The target was the extracellular endo-alpha-(1->5)-L-arabinanase C-terminal domain-containing protein.

Target sequence: MKNKIQLFLFFLLVFSNFGFSQEKTIPAKTNINGVWEDINSGVQNAVAIITEQNGKVIFSHYLEWKGQKFTESGIGKRTGNTIIYTVDVTLPIEGWATQGTHTLTLSADGNTLEGTYIDNKKRTGAIAFKRVR

Starting nanobody, numbered sequentially along the chain: EVQLVESGGGLVQPGRSLTLSCAASGFTSSNNVMGWYRQAPGKQRELVALIDLVVTLYADSVKGRFTISRDNAKNSIYLQMNSLRPEDTALYYCAKYEPKIVGSVDQPPAYWGQGTQVTVSS

Backbone model:
């Protein structure tokens, strides 16, 4: 009976030193630099390139919508997991807004951006991106 | 069930101010896009203002006179209406969006209040 208790205590000490001393509980801020797929089913072949530096965000986005191919681009800011940026479409596309503001939230795993837009045609809707790279 | 209850309408003289309130309850989503619309007699309902977090948008006819704001603790939005004009006379509606990732880039509000009347006359 005593030998089983000593073996159990030794086994607990070995596991506690090995496993628990290496874990960090502080979440790291995830950088959003990279290539992102636009997952809105209303657009096709849509991809964004996002650059983040010191809370500043540069956004470039290729889209195909109703057979029209175009880009929109803009700048904004990141505060915590919230990203807010304004985009412009420099070549007008029939039925598409020429300017909009996107308000996105980064997921806990850093691989999804989800949120909403408000545009200069006074429309709103959902927008989401999934990280590719 | 989402419920939207507007208040604060009334009869005022031109140049005066009113504050509209909209209390919202029964949310099933954390999406926060809300707005104010208005409809004058014989006219189509039109957007007055939208709010999404801190991002706001105004109809051109109300820019500089109206301010939309939000109190998330009370689940409420407000419309401060200053320098009121007779053409601001309308039934004012609170609206809430629940946008979805679908094939449409223009999604109408999912929920409407019953409206509060604003009448601006001398």
């Amino acid at each position: 009976m005593k030998n089983k208790i000593q073996l159990f205590l030794f086994f607990l000490l070995v596991f506690s030193n090995f496993g628990f001393s290496q874990e960090k509980t502080i979440p790291a801020k995830t950088n959003i630099n990279g290539v992102w797929e636009d997952i809105n089913s209303g657009v096709q072949n849509a991809v964004a390139i996002i650059t983040e530096q010191n809370g500043k965000v540069i956004f470039s986005h290729y889209l195909e919508w109703k057979g029209q191919k175009f880009t929109e681009s803009g700048i904004g800011k990141r505060t915590g997991n919230t990203i807010i940026y304004t985009v412009d479409v420099t070549l007008p596309i029939e039925g598409w807004a020429t300017q909009g503001t996107h308000t996105l939230t980064l997921s806990a795993d850093g691989n999804t951006l989800e949120g909403t837009y408000i545009d200069n045609k006074k429309r709103t809707g959902a927008i989401a991106f999934k990280r590719v790279r | 069930e989402v419920q939207l209850v507007e208040s604060g309408g009334g009869l005022v003289q031109p140049g005066r101010s009113l504050t509209l309130s909209c209390a919202a309850s029964g949310f099933t989503s954390s999406n926060n896009v809300m707005g104010w619309y208005r409809q004058a007699p014989g006219k189509q309902r039109e957007l007055v203002a939208l709010i999404d977090l801190v991002v706001t948008l105004y109809a051109d006819s109300v820019k500089g006179r109206f301010t939309i704001s939000r109190d998330n603790a009370k689940n409420s939005i407000y419309l401060q209406m200053n320098s009121l004009r007779p053409e601001d006379t309308a039934l004012y509606y609170c609206a809430k969006y629940e946008p979805k990732i679908v094939g449409s880039v223009d999604q109408p509000p999912a929920y409407w209040g019953q409206g509060t009347q604003v009448t601006v006359s001398s």

All structures and binding effects described here were inferred by computation, and none was observed experimentally.

Round 1 made S104G in the binder's CDR3, where Ser104 had no steady contact with the target. Introducing it left the predicted affinity about the same. Gly104 only grazed the target's Tyr117, and the serine side chain had probably contributed little in this loop conformation. The starting nanobody remained the working design.

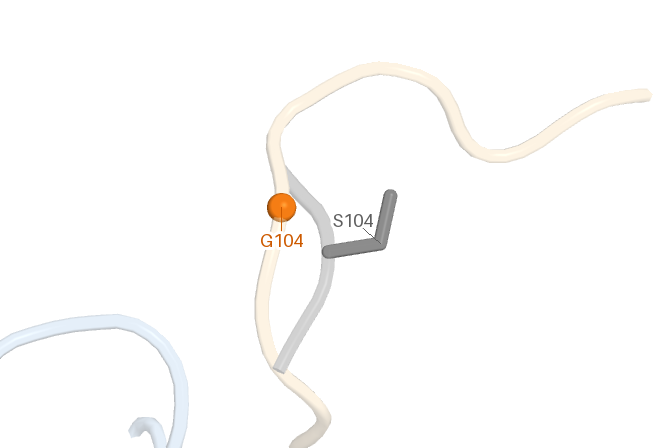
S104G, with the old side chain in gray and the new in orange; target residues, blue in close-ups, are too distant to be drawn here. Only one of the repeated predictions is pictured each time, with dashes for its possible hydrogen bonds; some don't hold up in repeat predictions, and the text doesn't count them.

Round 2 made D52H in CDR2, where Asp52 hydrogen-bonded to the target's Thr116 and lay against Ile118. The variant was predicted to be strongly affinity-lowering and was dropped. It could not be placed reliably on the target, so there were no new contacts to inspect. The imidazole may have been too bulky for a site that accommodated a short polar group.

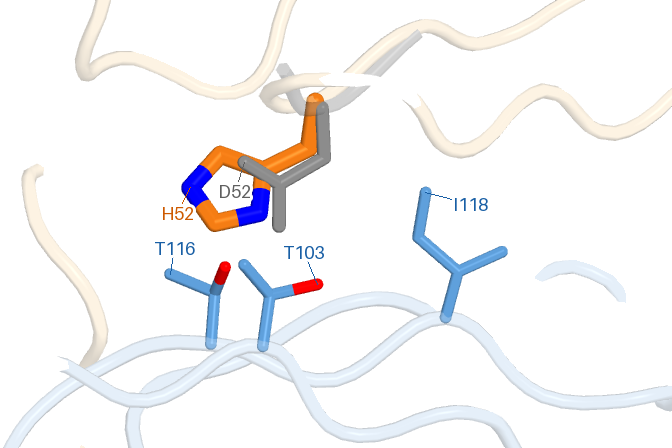
D52H laid onto the earlier design's pose, with target residues Thr103, Thr116 and Ile118.

Round 3, D52T+L57D, replaced the same aspartate along with Leu57, which rested on the target's Ile118 and Lys122. Binding was expected to be far weaker than the working design's, and neither mutation was kept. No dependable complex emerged. Threonine branches close to the backbone and might not have reproduced the bond to Thr116, although this pair alone could not show which mutation was responsible.

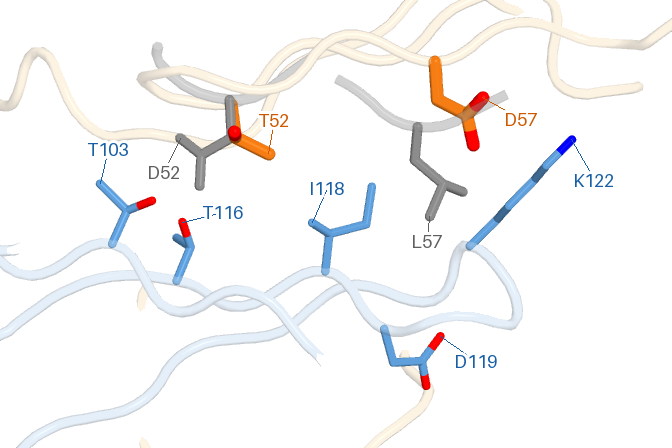
D52T+L57D, with target residues Thr103, Thr116, Ile118, Asp119 and Lys122.

Round 4 tried Y58F+I101R. Tyr58 in CDR2 just brushed the target's Lys122, while Ile101 in CDR3 lay across its Asn40, Ala126, Ile127 and Ala128. This variant was predicted to bind better, and it became the working design.

Phe58 was as peripheral as the tyrosine had been. Arg101 kept the isoleucine's packing partners and added hydrogen bonding from its backbone to the target's Ser41. Along the binder's loop, Lys100 paired backbone to backbone with Ala126, the Val102 backbone bonded to Asn40, and Ser104 settled against Trp96, while Val105 let go of Trp96 and Tyr117. The gain probably came from a better seated CDR3 main chain, since the arginine formed no salt bridge, but the two mutations were not tested separately.

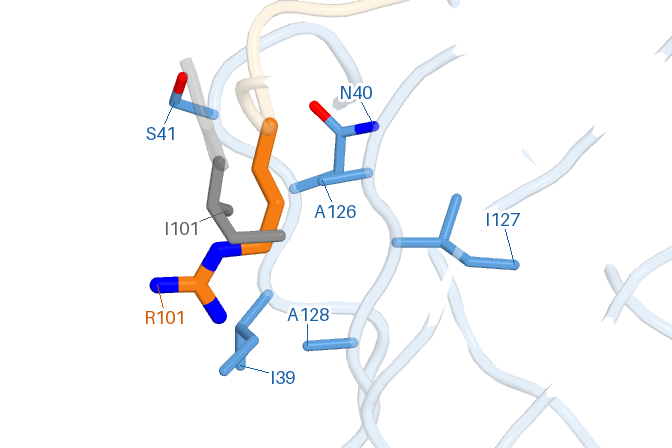
I101R, with target residues Ile39, Asn40, Ser41, Ala126, Ile127 and Ala128.

Round 5 was L57Y+Q107Y. Leu57 still sat on the target's Ile118 and Lys122, and Gln107 in CDR3 skimmed Thr124 and Gly125. Introducing the two tyrosines sharply decreased the predicted affinity, so the working design stood. The model found no convincing binding mode. Either ring might have crowded the interface, but there were no contacts from which to judge.

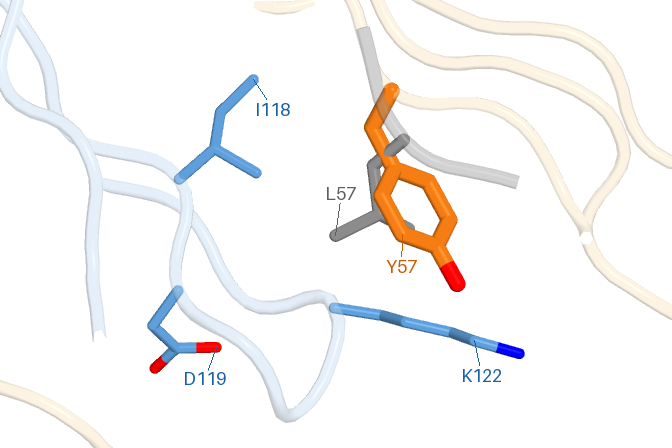
L57Y, with target residues Ile118, Asp119 and Lys122.

Round 6 combined D52T+S104G. Asp52 engaged the target's Thr116 and Ile118 as before, and Ser104 now leaned on Trp96 and hydrogen-bonded to Arg123 through both backbone and side chain. The pair was computed to be severely affinity-lowering and was discarded. As with the earlier Thr52 variant, no reliable complex formed, which cast suspicion on the threonine. The glycine could not be assumed harmless from round 1, however, because Ser104 had since acquired contacts to lose.

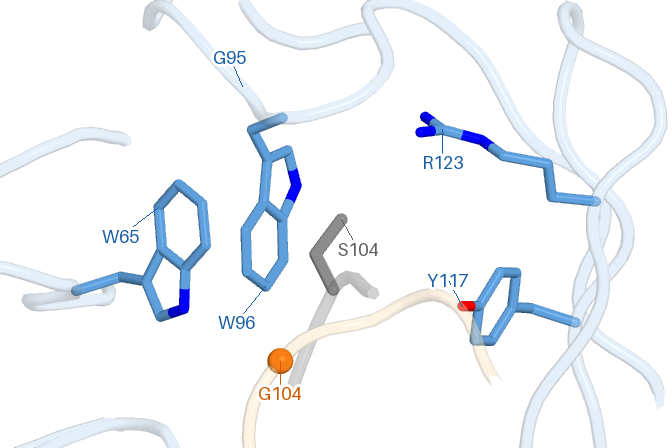
S104G, with target residues Trp65, Gly95, Trp96, Tyr117 and Arg123.

Round 7, D52Y+Q107N, changed the aspartate facing the target's Thr116 and Ile118 and the glutamine at the edge of Thr124 and Gly125. The expected binding was much weaker than that of the working design, which was retained. The variant's position on the target was unresolved. Since Gln107 had touched so little, a large ring at position 52 was the likelier cause, in line with the histidine result.

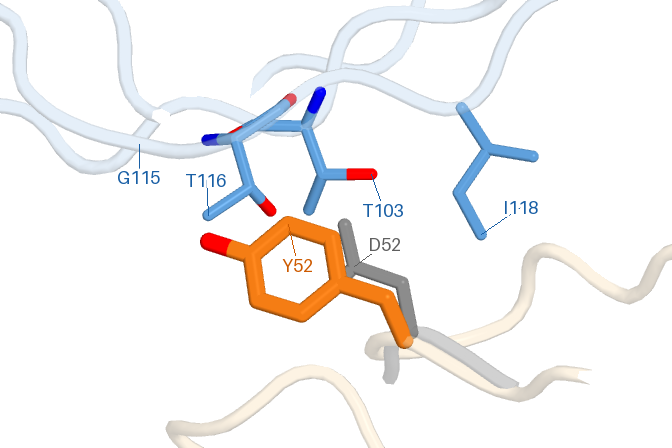
D52Y laid onto the earlier design's pose, with target residues Thr103, Gly115, Thr116 and Ile118.

Round 8 made D52N+L57D. Both old residues contacted the target's Ile118, with Asp52 also bonded to Thr116 and Leu57 lying against Lys122. In the model this pair bound better, and both mutations were carried forward.

Asn52 preserved the aspartate's contacts and added a hydrogen bond to the target's Thr103. An amide is nearly the same shape as a carboxylate but can donate as well as accept, which plausibly suited the neighbouring hydroxyls. Asp57 exchanged hydrophobic packing for a salt bridge with Lys122. That lysine also gained contact with the binder's Leu50 and the Phe58 backbone, although it came near the like charge of the binder's Lys63, and CDR3 lost backbone bonds to Asn40 and Arg123. Comparison with round 3 suggested that threonine had been the trouble there, with the caveat that the background had changed.

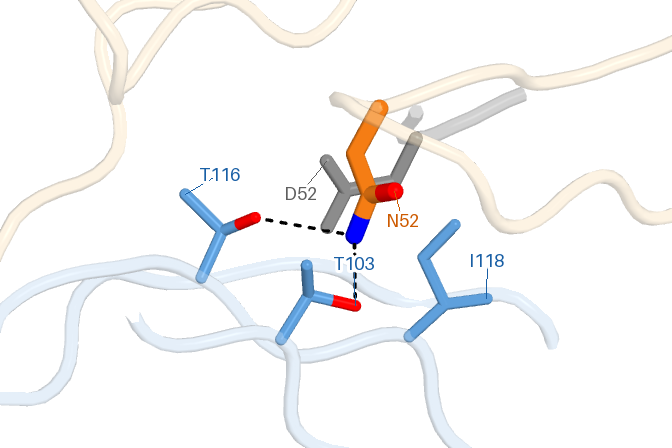
D52N, with target residues Thr103, Thr116 and Ile118.

Round 9 made G103Y in CDR3, where the glycine offered only a backbone hydrogen bond to the target's Tyr117. Introducing the tyrosine increased the predicted affinity, and it joined the working design. Tyr103 hydrogen-bonded to the target's Asp38 and nestled among that residue, Asn40, Val43, Leu63, Trp96, Tyr117 and Ile127. The binder's Val102 and Ser104 backbones now bonded to Tyr117, and Ser104 reached Trp65. Some contacts went, including those of Leu50 with Lys122 and Pro99 with Thr116. As a single mutation, G103Y could be credited directly: the ring apparently filled a largely hydrophobic pocket that glycine had left empty, and its hydroxyl found a polar partner.

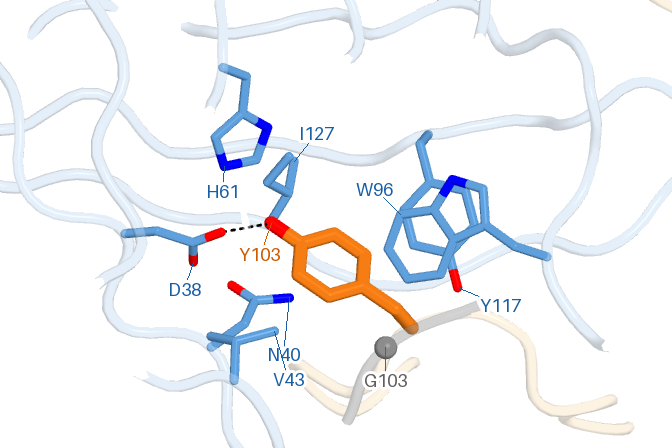
G103Y, with target residues Asp38, Asn40, Val43, His61, Trp96, Tyr117 and Ile127.

Round 10 was K100W+Y103W. Lys100 paired through its backbone with the target's Ala126, and Tyr103 occupied the pocket beside Asp38. The prediction classed this variant as strongly affinity-lowering, and it was set aside. It gave no trustworthy structure of the complex. Tryptophan is larger than tyrosine and lacks the hydroxyl, so it may have fitted the pocket poorly, though Trp100 could also have disturbed the loop.

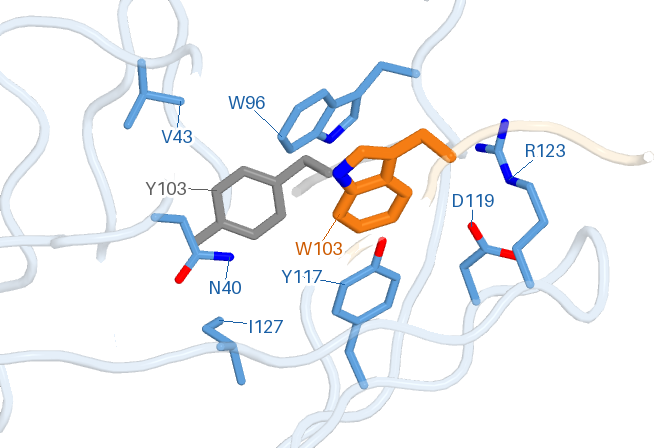
Y103W laid onto the earlier design's pose, with target residues including Asn40, Val43, Trp96, Tyr117 and Ile127.

Round 11, D57F, replaced the aspartate salt-bridged to the target's Lys122. Binding was expected to be weaker than the working design's, so Asp57 stayed. Phe57 did lie against Ile118, Asn120 and Lys122, but the salt bridge was gone, as was the bond from the binder's Phe58 backbone to the lysine. Pairing with that charge seemed to be worth more than covering the surface around it.

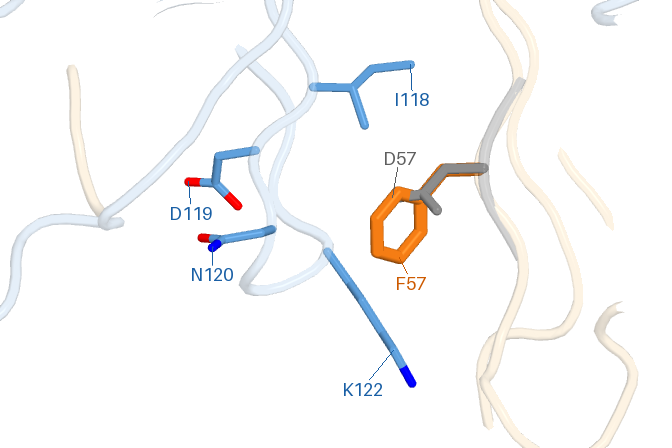
D57F, with the old binder laid onto the new pose, beside target residues Ile118, Asp119, Asn120 and Lys122.

Round 12 tried V102H+S104Y on either side of Tyr103. Both old residues bonded through their backbones to the target's Tyr117, and Ser104 also contacted Trp65, Trp96 and Arg123. This one was modelled to bind worse and was not kept. His102 made only glancing contact with Asn40 and Ser41, while Tyr104 lay on Trp96, Ala97 and Arg123. Neither retained its bond to Tyr117, suggesting that the larger side chains had shifted the loop. Restored packing by the binder's Leu50 and Pro99 evidently did not compensate.

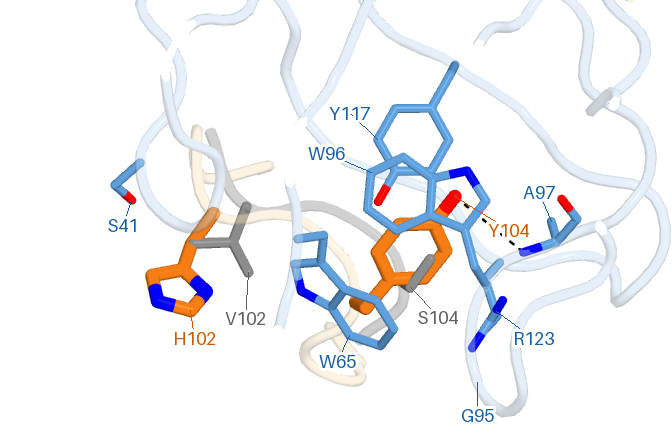
V102H+S104Y, with target residues including Ser41, Trp65, Trp96, Ala97, Tyr117 and Arg123.

Round 13 made L53I+Y97P. Leu53 in CDR2 touched the target's Thr82 and Thr103, and Tyr97 at the base of CDR3 rested on Thr124. Introducing the pair greatly decreased the computed affinity, and the working design was unchanged. No well-defined complex was obtained. Proline removes both the aromatic ring and a backbone NH and might have distorted the start of the loop, but a cost from the branched isoleucine could not be excluded.

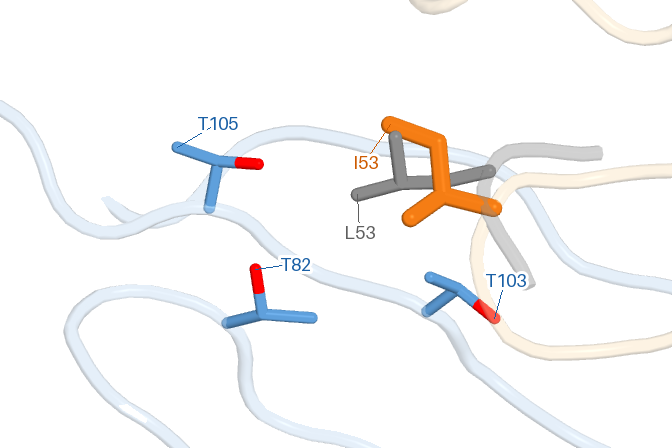
L53I laid onto the earlier design's pose, with target residues Thr82, Thr103 and Thr105.

Round 14 was L50Y+S104N. Leu50 lay against the target's Ile118, while Ser104 touched Trp65 and Trp96 and made backbone bonds to Tyr117 and Arg123. The variant was predicted to be affinity-lowering and was not adopted. Yet Tyr50 kept Ile118 and bonded to the Lys122 backbone, and Asn104 added hydrogen bonds to Arg123 and the backbones of Gly95 and Ala97. Against that, the Trp65 contact disappeared, and the binder's Val33 and Leu47 came away from Thr124 and Lys122, respectively. Lost packing may have outweighed the new bonds, but the contacts did not clearly explain the result.

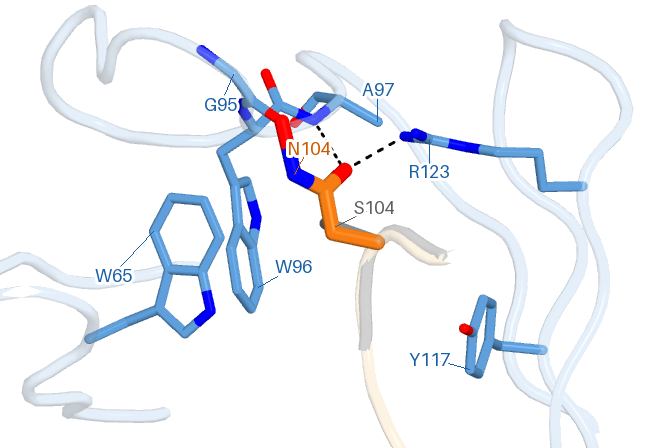
S104N, with target residues Trp65, Gly95, Trp96, Ala97, Tyr117 and Arg123.

Round 15 made V33S+Y97Q. Val33 in CDR1 sat on the target's Thr116 and Thr124, sharing the latter with Tyr97. The prediction here was far worse binding, and neither mutation was retained. The binder could not be positioned with any certainty. Two polar replacements probably removed useful packing over the threonines, though Tyr97, here as in round 13, was not changed alone.

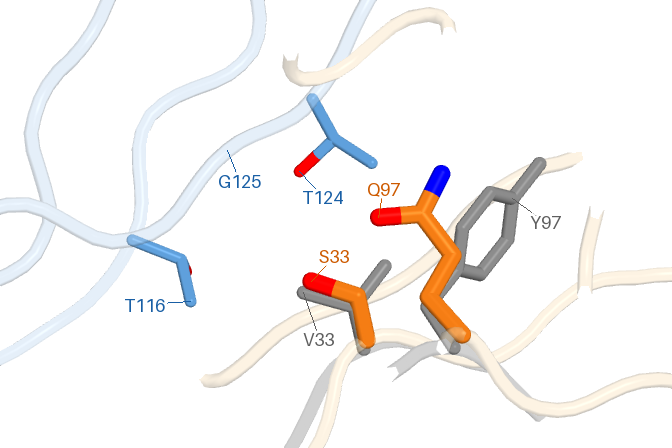
V33S+Y97Q laid onto the earlier design's pose, with target residues Thr116, Thr124 and Gly125.

The best design overall was the one from round 9, carrying D52N+L57D+Y58F+I101R+G103Y. It was predicted to bind far better than the start, with a confidently modelled interface.

Final sequence: EVQLVESGGGLVQPGRSLTLSCAASGFTSSNNVMGWYRQAPGKQRELVALINLVVTDFADSVKGRFTISRDNAKNSIYLQMNSLRPEDTALYYCAKYEPKRVYSVDQPPAYWGQGTQVTVSS

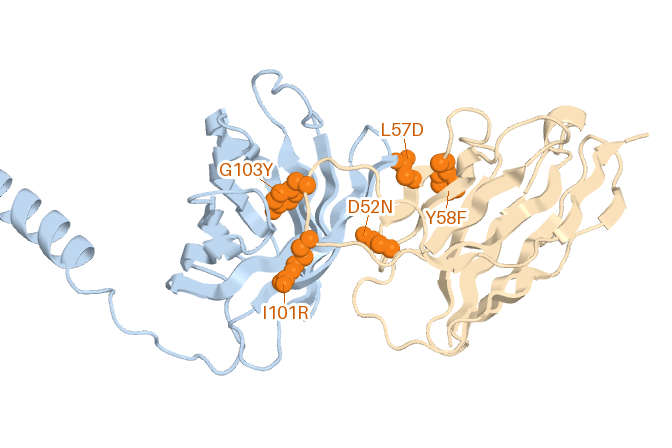
The final complex, with the target in pale blue, the binder in pale orange and the side chains that differ from the start as orange spheres.

Taken together, the predictions favored a binder with tyrosine at 103, filling the target's pocket around Val43, Leu63, Trp96, Tyr117 and Ile127 and bonding to Asp38. Around it they favored a CDR3 whose backbone could reach the target's Ser41, Tyr117, Arg123 and Ala126, with arginine at 101 and compact residues at 102 and 104. In CDR2 they preferred a short polar side chain at 52, with asparagine bridging the target's Thr103 and Thr116, and aspartate at 57 opposite Lys122. The binder's Val33, Leu50, Leu53 and Tyr97 supplied packing over Ile118 and the threonine-rich strands and seemed worth preserving, although they were only mutated in pairs.

The predictions disfavored rings or threonine at 52, aromatics at 57, tryptophans at 100 and 103 together, and bulky neighbours on both sides of Tyr103. Of these, only D52H and D57F were tested alone. Extra hydrogen bonds did not guarantee stronger predicted binding when existing packing was lost along the way.